The target is HypA from Campylobacter, a maturation factor that helps deliver nickel to hydrogenase. Its sequence is: MHELSIVQNLVSLCEKNAAKENAKEISKIEIKVGRLSGVEPHYLQSAFDVYKAGTICENAELVINLQGIVIECLECGFGGELNENDFTCPKCKSQNLKVTDGEDMYLMRLEMK

The site combines HypA's N-terminal helix, a strand near its C-terminus and the neighboring loops. The starting design is a 79-residue minibinder: SREYVILVIREVLGDVEIEERDGDVYVYPDRDSSVLIYEDKGMIIMFVETGNPENFRKIREAARRLWDEGFRVTLVLVN

Predicted complex (target, then binder):
């Protein structure tokens, strides 16, 4: 799975940001993982827990927030999260939807010291 | 294909600095922004570091074009 390469680059990013801030370690990494991102939270966590040893992230807590699919209905303007098995507007049942969240992974916050 | 990904990036970002290193692609939309692009196990992964919302919008457009053409794409967005 590709989660290890994501973790490796995430740790590299953390090292870059820590150097910029003159920090000695990362204490917390908060991320949001969209359901459509192709990233499995459990695999990501497992890869991070193994890879972090001996890095600036060795003592860091990785916090993963799973983000469901959020849409805006182009017919009626409804905004909200979809059910897994129903890709229609919860309000008007239109299939004319725009995905506004749930497609990507976001680094939300780094805490350092 | 890396060459095709670079073509799509050029279409959305224009004439920006692009560096290829060890099979990875580094894109610099401006002096304070960077995008790392690579492929791992059939997935195109893009780490996007920018404080400029327009860069986020353009890279997402590139990702959507690739997605529409059958590529699997993951964006990791960093502000």

Binder residues Tyr38, Asp40, Met43, Ile45, Phe47 and Glu49 face the target helix. The binder's last strand pairs with the backbone of target Met105 and Leu107, while arginines on its second helix reach the target's acidic Glu103 and Asp104.

All structures and binding effects here are computed, not measured. Each design is compared with the baseline, the best sequence up to that point.

With Glu49→Asn/Leu75→Ile, predicted binding goes down. In the baseline, Glu49 forms a salt bridge with target Lys16 and rests against Leu13, while binder Leu75 lies against target Asp104. Neutral asparagine cannot keep a salt bridge, but the variant has no reliable modelled placement, and the cost cannot be assigned to either mutation.

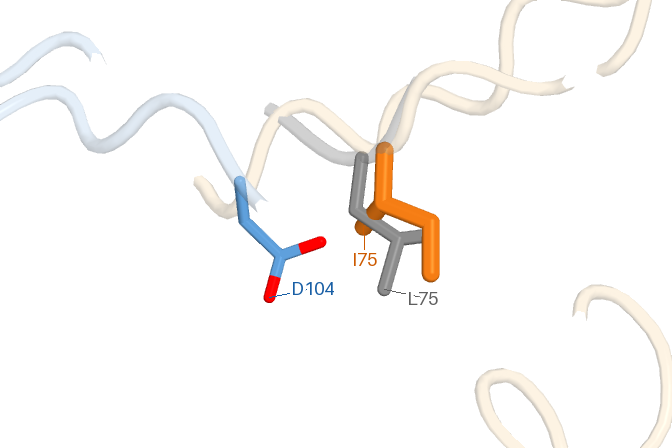
Leu75→Ile beside target Asp104, with the old side chain in gray, the new one in orange and the target in blue. Each close-up shows one of several predicted models, with close polar atoms joined by dashes; some don't hold up in repeat predictions, and the text doesn't count them.

It would seem that Val76→Lys leaves predicted affinity far lower. Val76 sits in the binder's pairing strand, against target Met105. The model cannot settle on a bound arrangement for the variant, plausibly because a long, charged side chain is costly to bury where a small hydrocarbon fits.

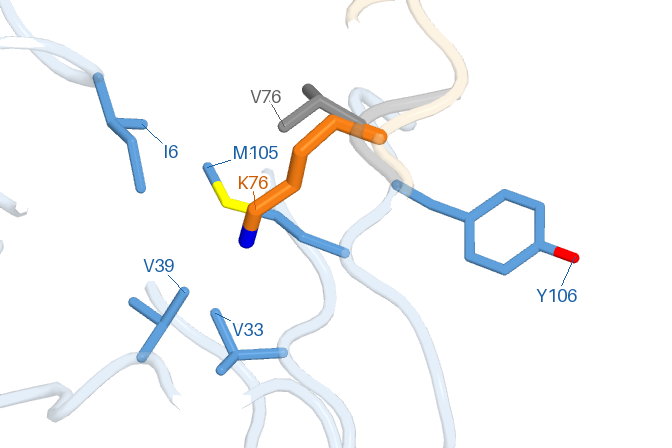
Val76→Lys, laid onto the baseline's pose, among target Ile6, Val33, Val39, Met105 and Tyr106.

For Tyr38→Trp, the computed effect is strongly unfavorable for binding. Tyr38, on the binder's third strand, lies against target Ser5 and Asn9 and hydrogen-bonds to both. Tryptophan is also aromatic, but it is bulkier and lacks the hydroxyl, which may be why no dependable complex emerges.

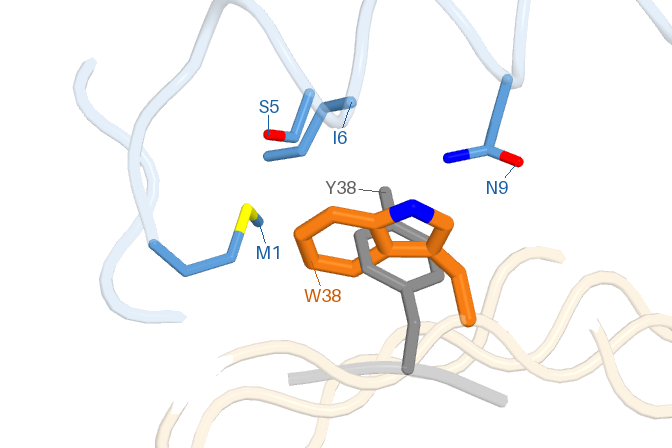
Tyr38→Trp with target Met1, Ser5, Ile6 and Asn9.

Put simply, Trp67→Arg is predicted to make the binder stick more tightly. On the binder's second helix, tryptophan only grazes target Leu36, whereas arginine forms a salt bridge with target Asp104 and a hydrogen bond to the Glu103 backbone. Matching this acidic loop apparently outweighs losses elsewhere, including the salt bridge from binder Arg64 to target Glu103. This design becomes the baseline.

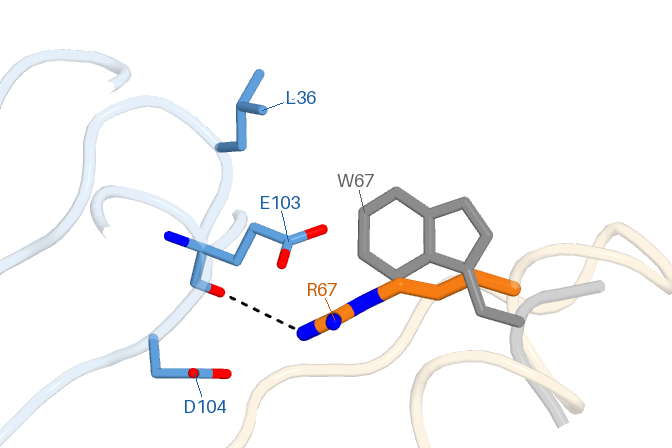
Trp67→Arg with target Leu36, Glu103 and Asp104.

The model suggests that Met43→Asn leaves affinity lower than before. Met43, on the fourth strand, nestles against target His2 and Gly38, while the shorter, polar asparagine hardly reaches His2. Binder Tyr38 also loses hydrogen bonds to target Ser5 and Asn9, so the cost may extend beyond the mutated position.

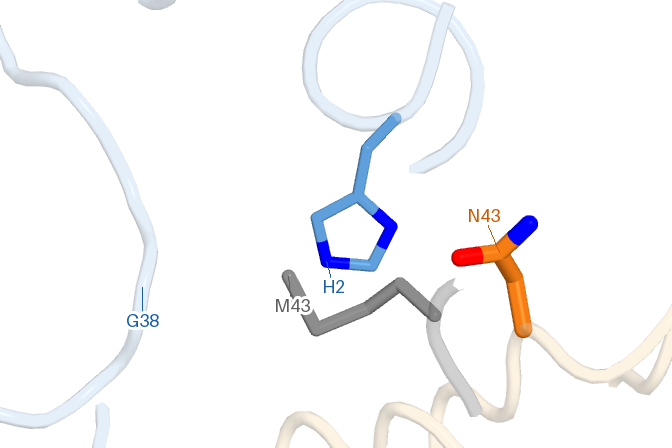
Met43→Asn with target His2 and Gly38.

What happens with Phe47→Ser is that predicted binding falls sharply. The Phe47 ring, also on the fourth strand, covers Ile6 and Asn9 of the target helix. The variant cannot be placed with confidence, and serine is probably too small and polar to cover that surface.

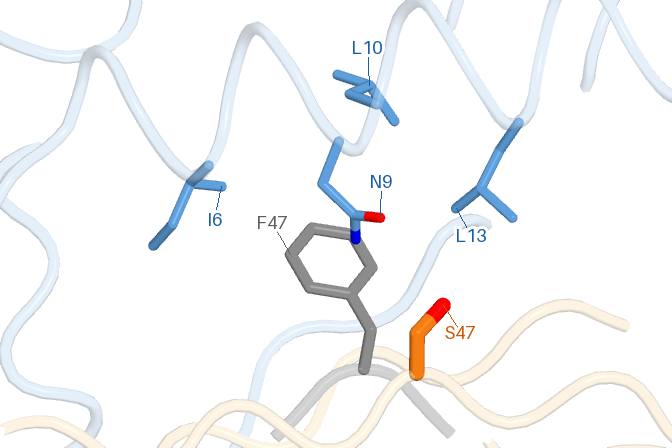
Phe47→Ser with target Ile6, Asn9, Leu10 and Leu13.

Ile45→Glu/Phe47→Met would seem to leave modelled affinity much lower. Both original side chains contact target Ile6, and without them no convincing complex is found. A carboxylate beside that hydrophobic residue could be costly, as could trading a rigid ring for a flexible chain, but this design does not separate the two.

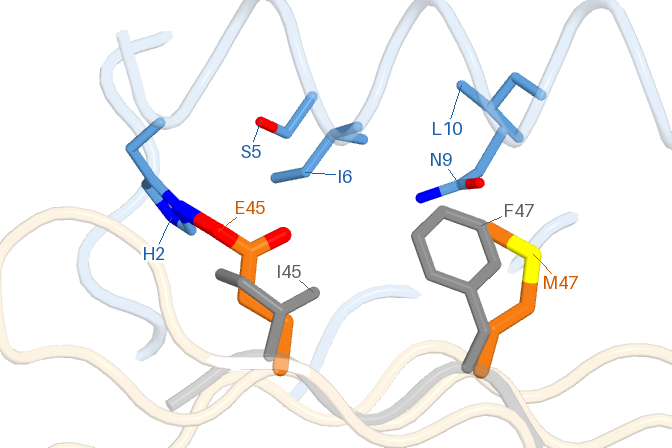
Ile45→Glu/Phe47→Met with target His2, Ser5, Ile6, Asn9 and Leu10.

The predicted effect of Lys41→Asp is favorable for binding. Lys41, in a binder loop, leans on target Met1, while aspartate only brushes Met1 and His2, so direct contacts do not explain the gain. One possibility is that a negative charge suits the target's positively charged amino terminus. Asp41 joins Arg67 in the baseline.

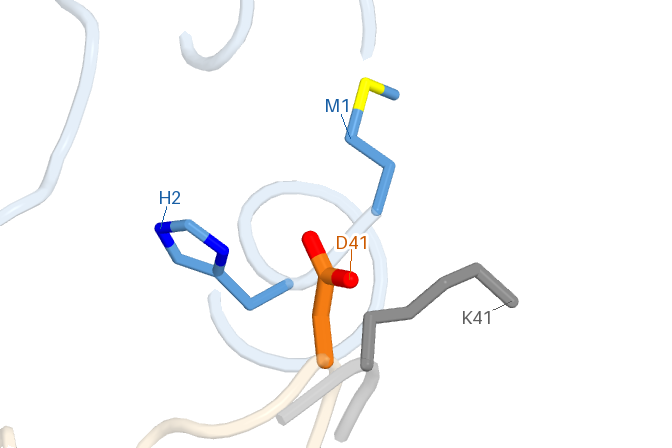
Lys41→Asp with target Met1 and His2.

In plain terms, Tyr38→Lys/Arg67→Asn is expected to make the binder hold far less tightly. Tyr38's hydrogen bonds to target Ser5 and Asn9 disappear, as do Arg67's salt bridges to target Glu103 and Asp104. Neither replacement keeps a lasting contact. Binder Arg64 regains its bridge to target Glu103, but that appears too little to offset losses in two parts of the site.

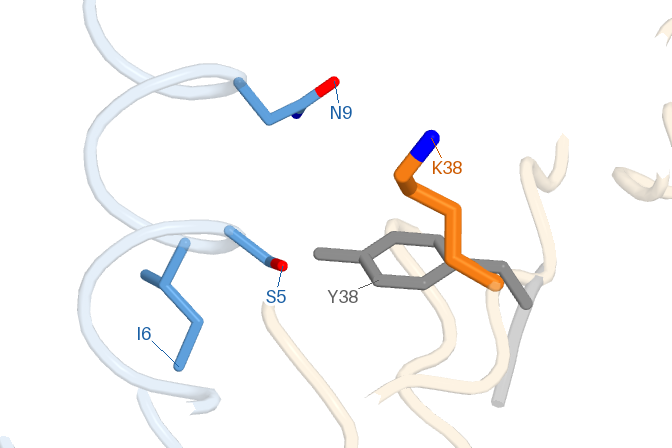
Tyr38→Lys with target Ser5, Ile6 and Asn9.

According to the model, Met43→Ala/Arg60→Asp leaves affinity lower than before. Alanine gives up methionine's contacts with target His2 and Gly38. On the second helix, Arg60 pairs with target Asp104 and hydrogen-bonds to Tyr106, whereas aspartate sets one negative charge beside another. Lost packing and repulsion may both contribute.

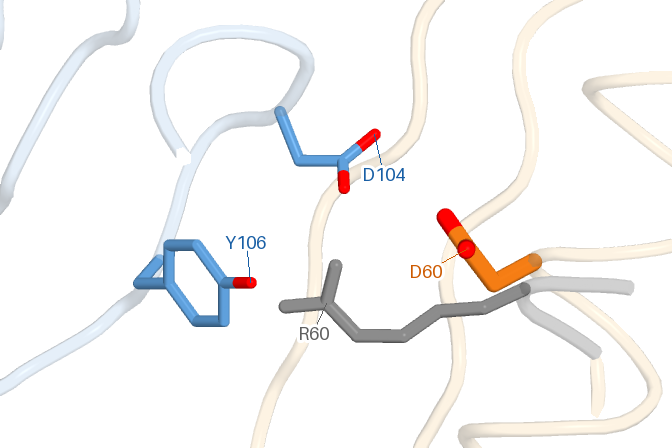
Arg60→Asp with target Asp104 and Tyr106.

With Tyr38→Arg/Glu49→Arg, computed binding drops steeply. Arg38 scarcely meets target Ser5 and reproduces none of tyrosine's hydrogen bonds. Arg49 forfeits the salt bridge to target Lys16 and brings positive charge near target Lys20. That stretch of helix probably prefers an acidic partner, although neither mutation is tested alone.

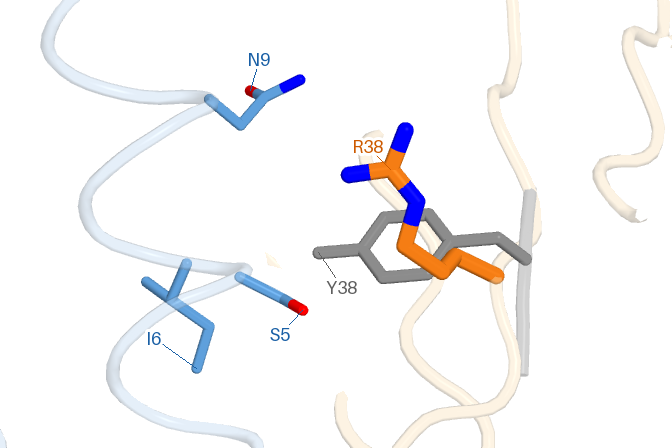
Tyr38→Arg with target Ser5, Ile6 and Asn9.

It appears that Met43→Ser leaves predicted affinity lower. Serine loses target Gly38 and keeps only a glancing contact with His2, though binder Ile45 now reaches that histidine. Together with the asparagine result, this suggests that position 43 benefits from methionine's length and nonpolar surface.

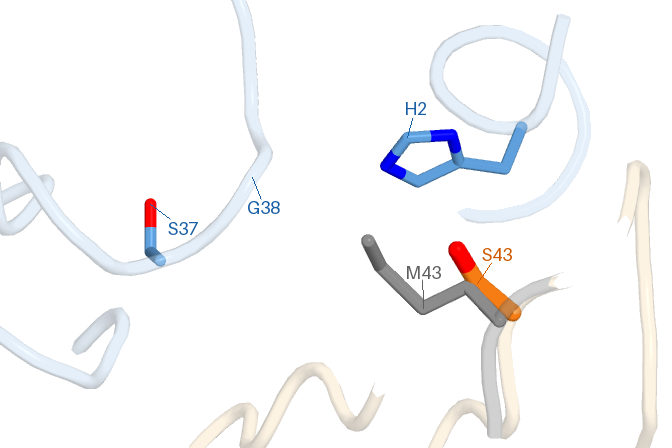
Met43→Ser with target His2, Ser37 and Gly38.

For Leu77→Lys, the modelled effect on binding is favorable. Lysine preserves the backbone hydrogen bonds to target Met105 and Leu107 and still lies along Tyr106, though no longer against Asp104. Binder Phe56 now meets target Tyr106, and binder Arg60 moves its hydrogen bond from that tyrosine to the backbone of target Thr100. The gain may reflect this rearrangement or the added positive charge near an acidic region. Lys77 is carried forward.

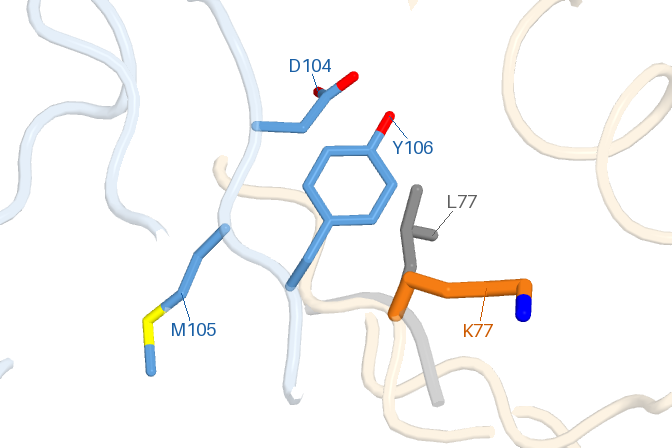
Leu77→Lys with target Asp104, Met105 and Tyr106.

Simply put, Asp41→Glu/Leu75→Phe makes the predicted grip much weaker. The contacts offer little explanation: Glu41 gains hydrogen bonds to the backbone of target Met1 and His2, and Phe75 keeps leucine's interactions with target Asp104 and Met105. Elsewhere, binder Val78 loses target Leu107 while binder Phe47 gains target Leu13. New hydrogen bonds do not guarantee a better design.

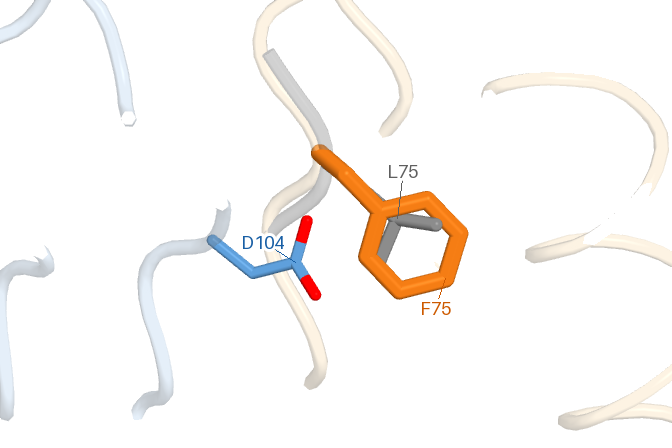
Leu75→Phe beside target Asp104.

The model suggests that Thr74→Tyr lowers affinity. Thr74, on the pairing strand, hydrogen-bonds to the backbone of target Ser37. Tyrosine exchanges that bond for contact with target Ile6, Ser37, Gly38 and Val39. Its large, polar-tipped ring may fit this space too awkwardly to repay the loss.

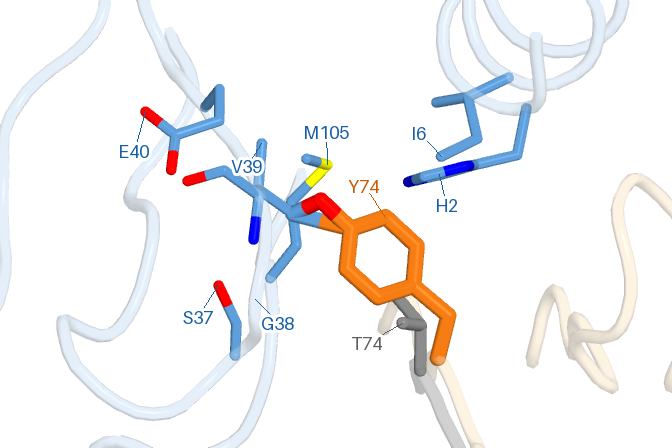
Thr74→Tyr with target residues including Ile6, Ser37, Gly38 and Val39.

What happens with Val76→Lys/Val78→Ala is that expected binding goes far down. In the baseline, these valines supply hydrophobic contact with target Met105, Leu13 and Leu107, and the variant yields no trustworthy bound structure. Because Val76→Lys alone is already very damaging, the result says little about alanine at position 78.

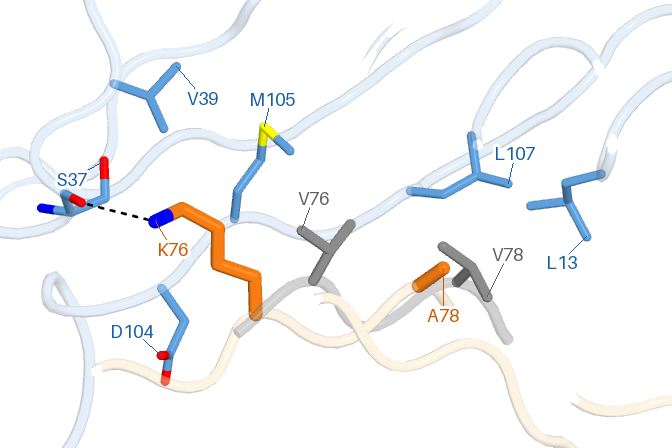
Val76→Lys/Val78→Ala with target residues including Leu13, Met105 and Leu107.

It would seem that Thr74→Leu/Leu75→Ile leaves computed affinity higher. Leu74 gives up the hydrogen bond to target Ser37 and settles against target Ile6, Val39 and Asp104, while Ile75 keeps its predecessor's contacts. A medium-sized hydrocarbon plausibly suits the nonpolar surface there, but the credit belongs to the pair, and both mutations enter the baseline. Leu75→Ile also appears in the first design, a reminder that a losing pair does not rule out each member.

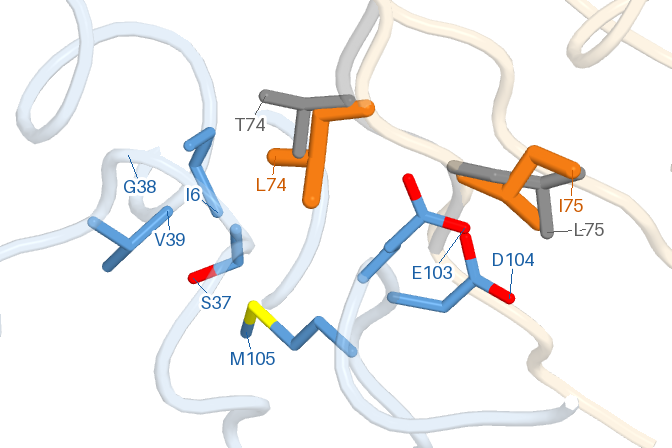
Thr74→Leu/Leu75→Ile with target residues including Ile6, Ser37, Val39, Asp104 and Met105.

The predicted effect of Leu74→Arg is highly unfavorable for binding. Arginine hydrogen-bonds to the backbone of target Ser37 and Gly38 and still touches Val39, but loses Ile6 and Asp104. Binder Asp40 and Asp41 also lose packing at the target's amino terminus. The new bonds probably cannot pay for placing a charge in partly hydrophobic surroundings.

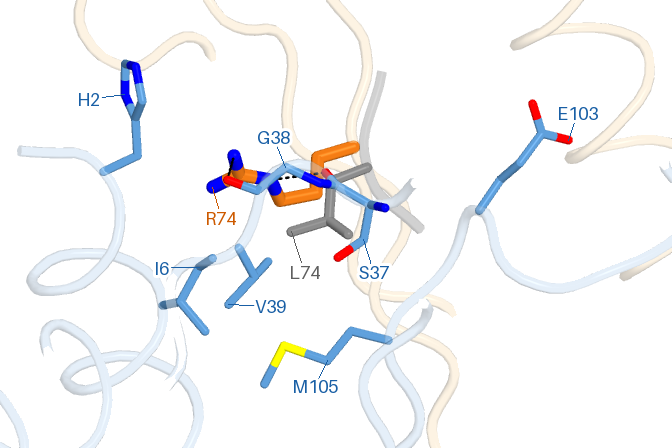
Leu74→Arg with target residues including Ile6, Ser37, Gly38 and Val39.

Put simply, Val12→Ile is predicted to leave the binder sticking about as before. Position 12 lies on the binder's first helix, where neither side chain makes sustained contact with HypA, so the extra carbon presumably matters little to the interface. The baseline keeps valine.

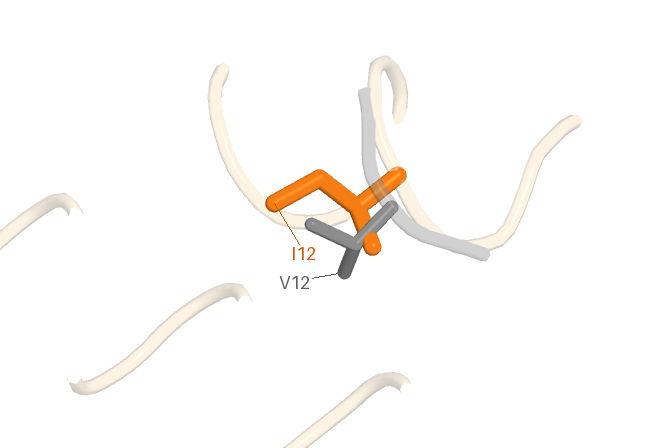
Val12→Ile, with no target residue near enough to be shown.

The best design overall carries Lys41→Asp/Trp67→Arg/Thr74→Leu/Leu75→Ile/Leu77→Lys. Its interface is modelled with confidence, and its predicted binding is far better than that of the starting design. Its sequence is: SREYVILVIREVLGDVEIEERDGDVYVYPDRDSSVLIYEDDGMIIMFVETGNPENFRKIREAARRLRDEGFRVLIVKVN

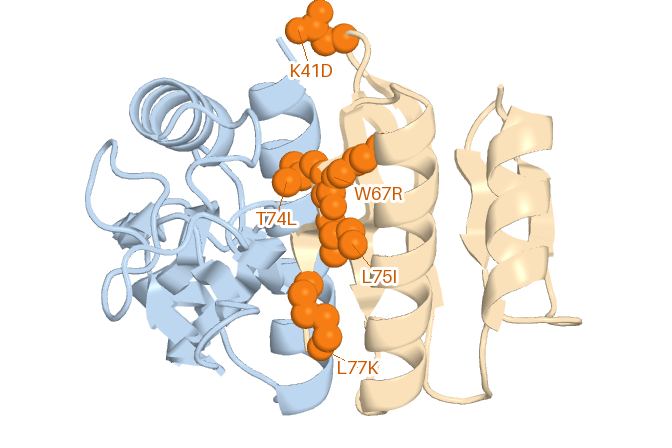
The final complex, with HypA in pale blue, the binder in pale orange and the side chains that differ from the start as orange spheres.

Along HypA's helix, the predictions favor hydrophobic cover bordered by well-matched polar groups. Binder Ile45 and Phe47 cover target Ile6, and a long, nonpolar Met43 reaches target His2 and Gly38. Binder Tyr38 hydrogen-bonds to target Ser5 and Asn9, and even tryptophan is a poor substitute. Acidic binder residues flank this patch, with Asp41 near the target's amino terminus and Glu49 opposite target Lys16.

Along HypA's strand, they favor backbone pairing through binder positions 75 and 77, with aliphatic side chains at 74 to 76 and lysine at 77. The target's acidic loop, including Glu103 and Asp104, is best met by the binder's arginines at 60 and 67.

The predictions argue against charges at binder positions 74 and 76, a bulky ring at 74, and small polar residues at 43 and 47. Less certainly, since the evidence comes from paired mutations, they also discourage a charge at 45 and like charges facing target Asp104 or Lys20.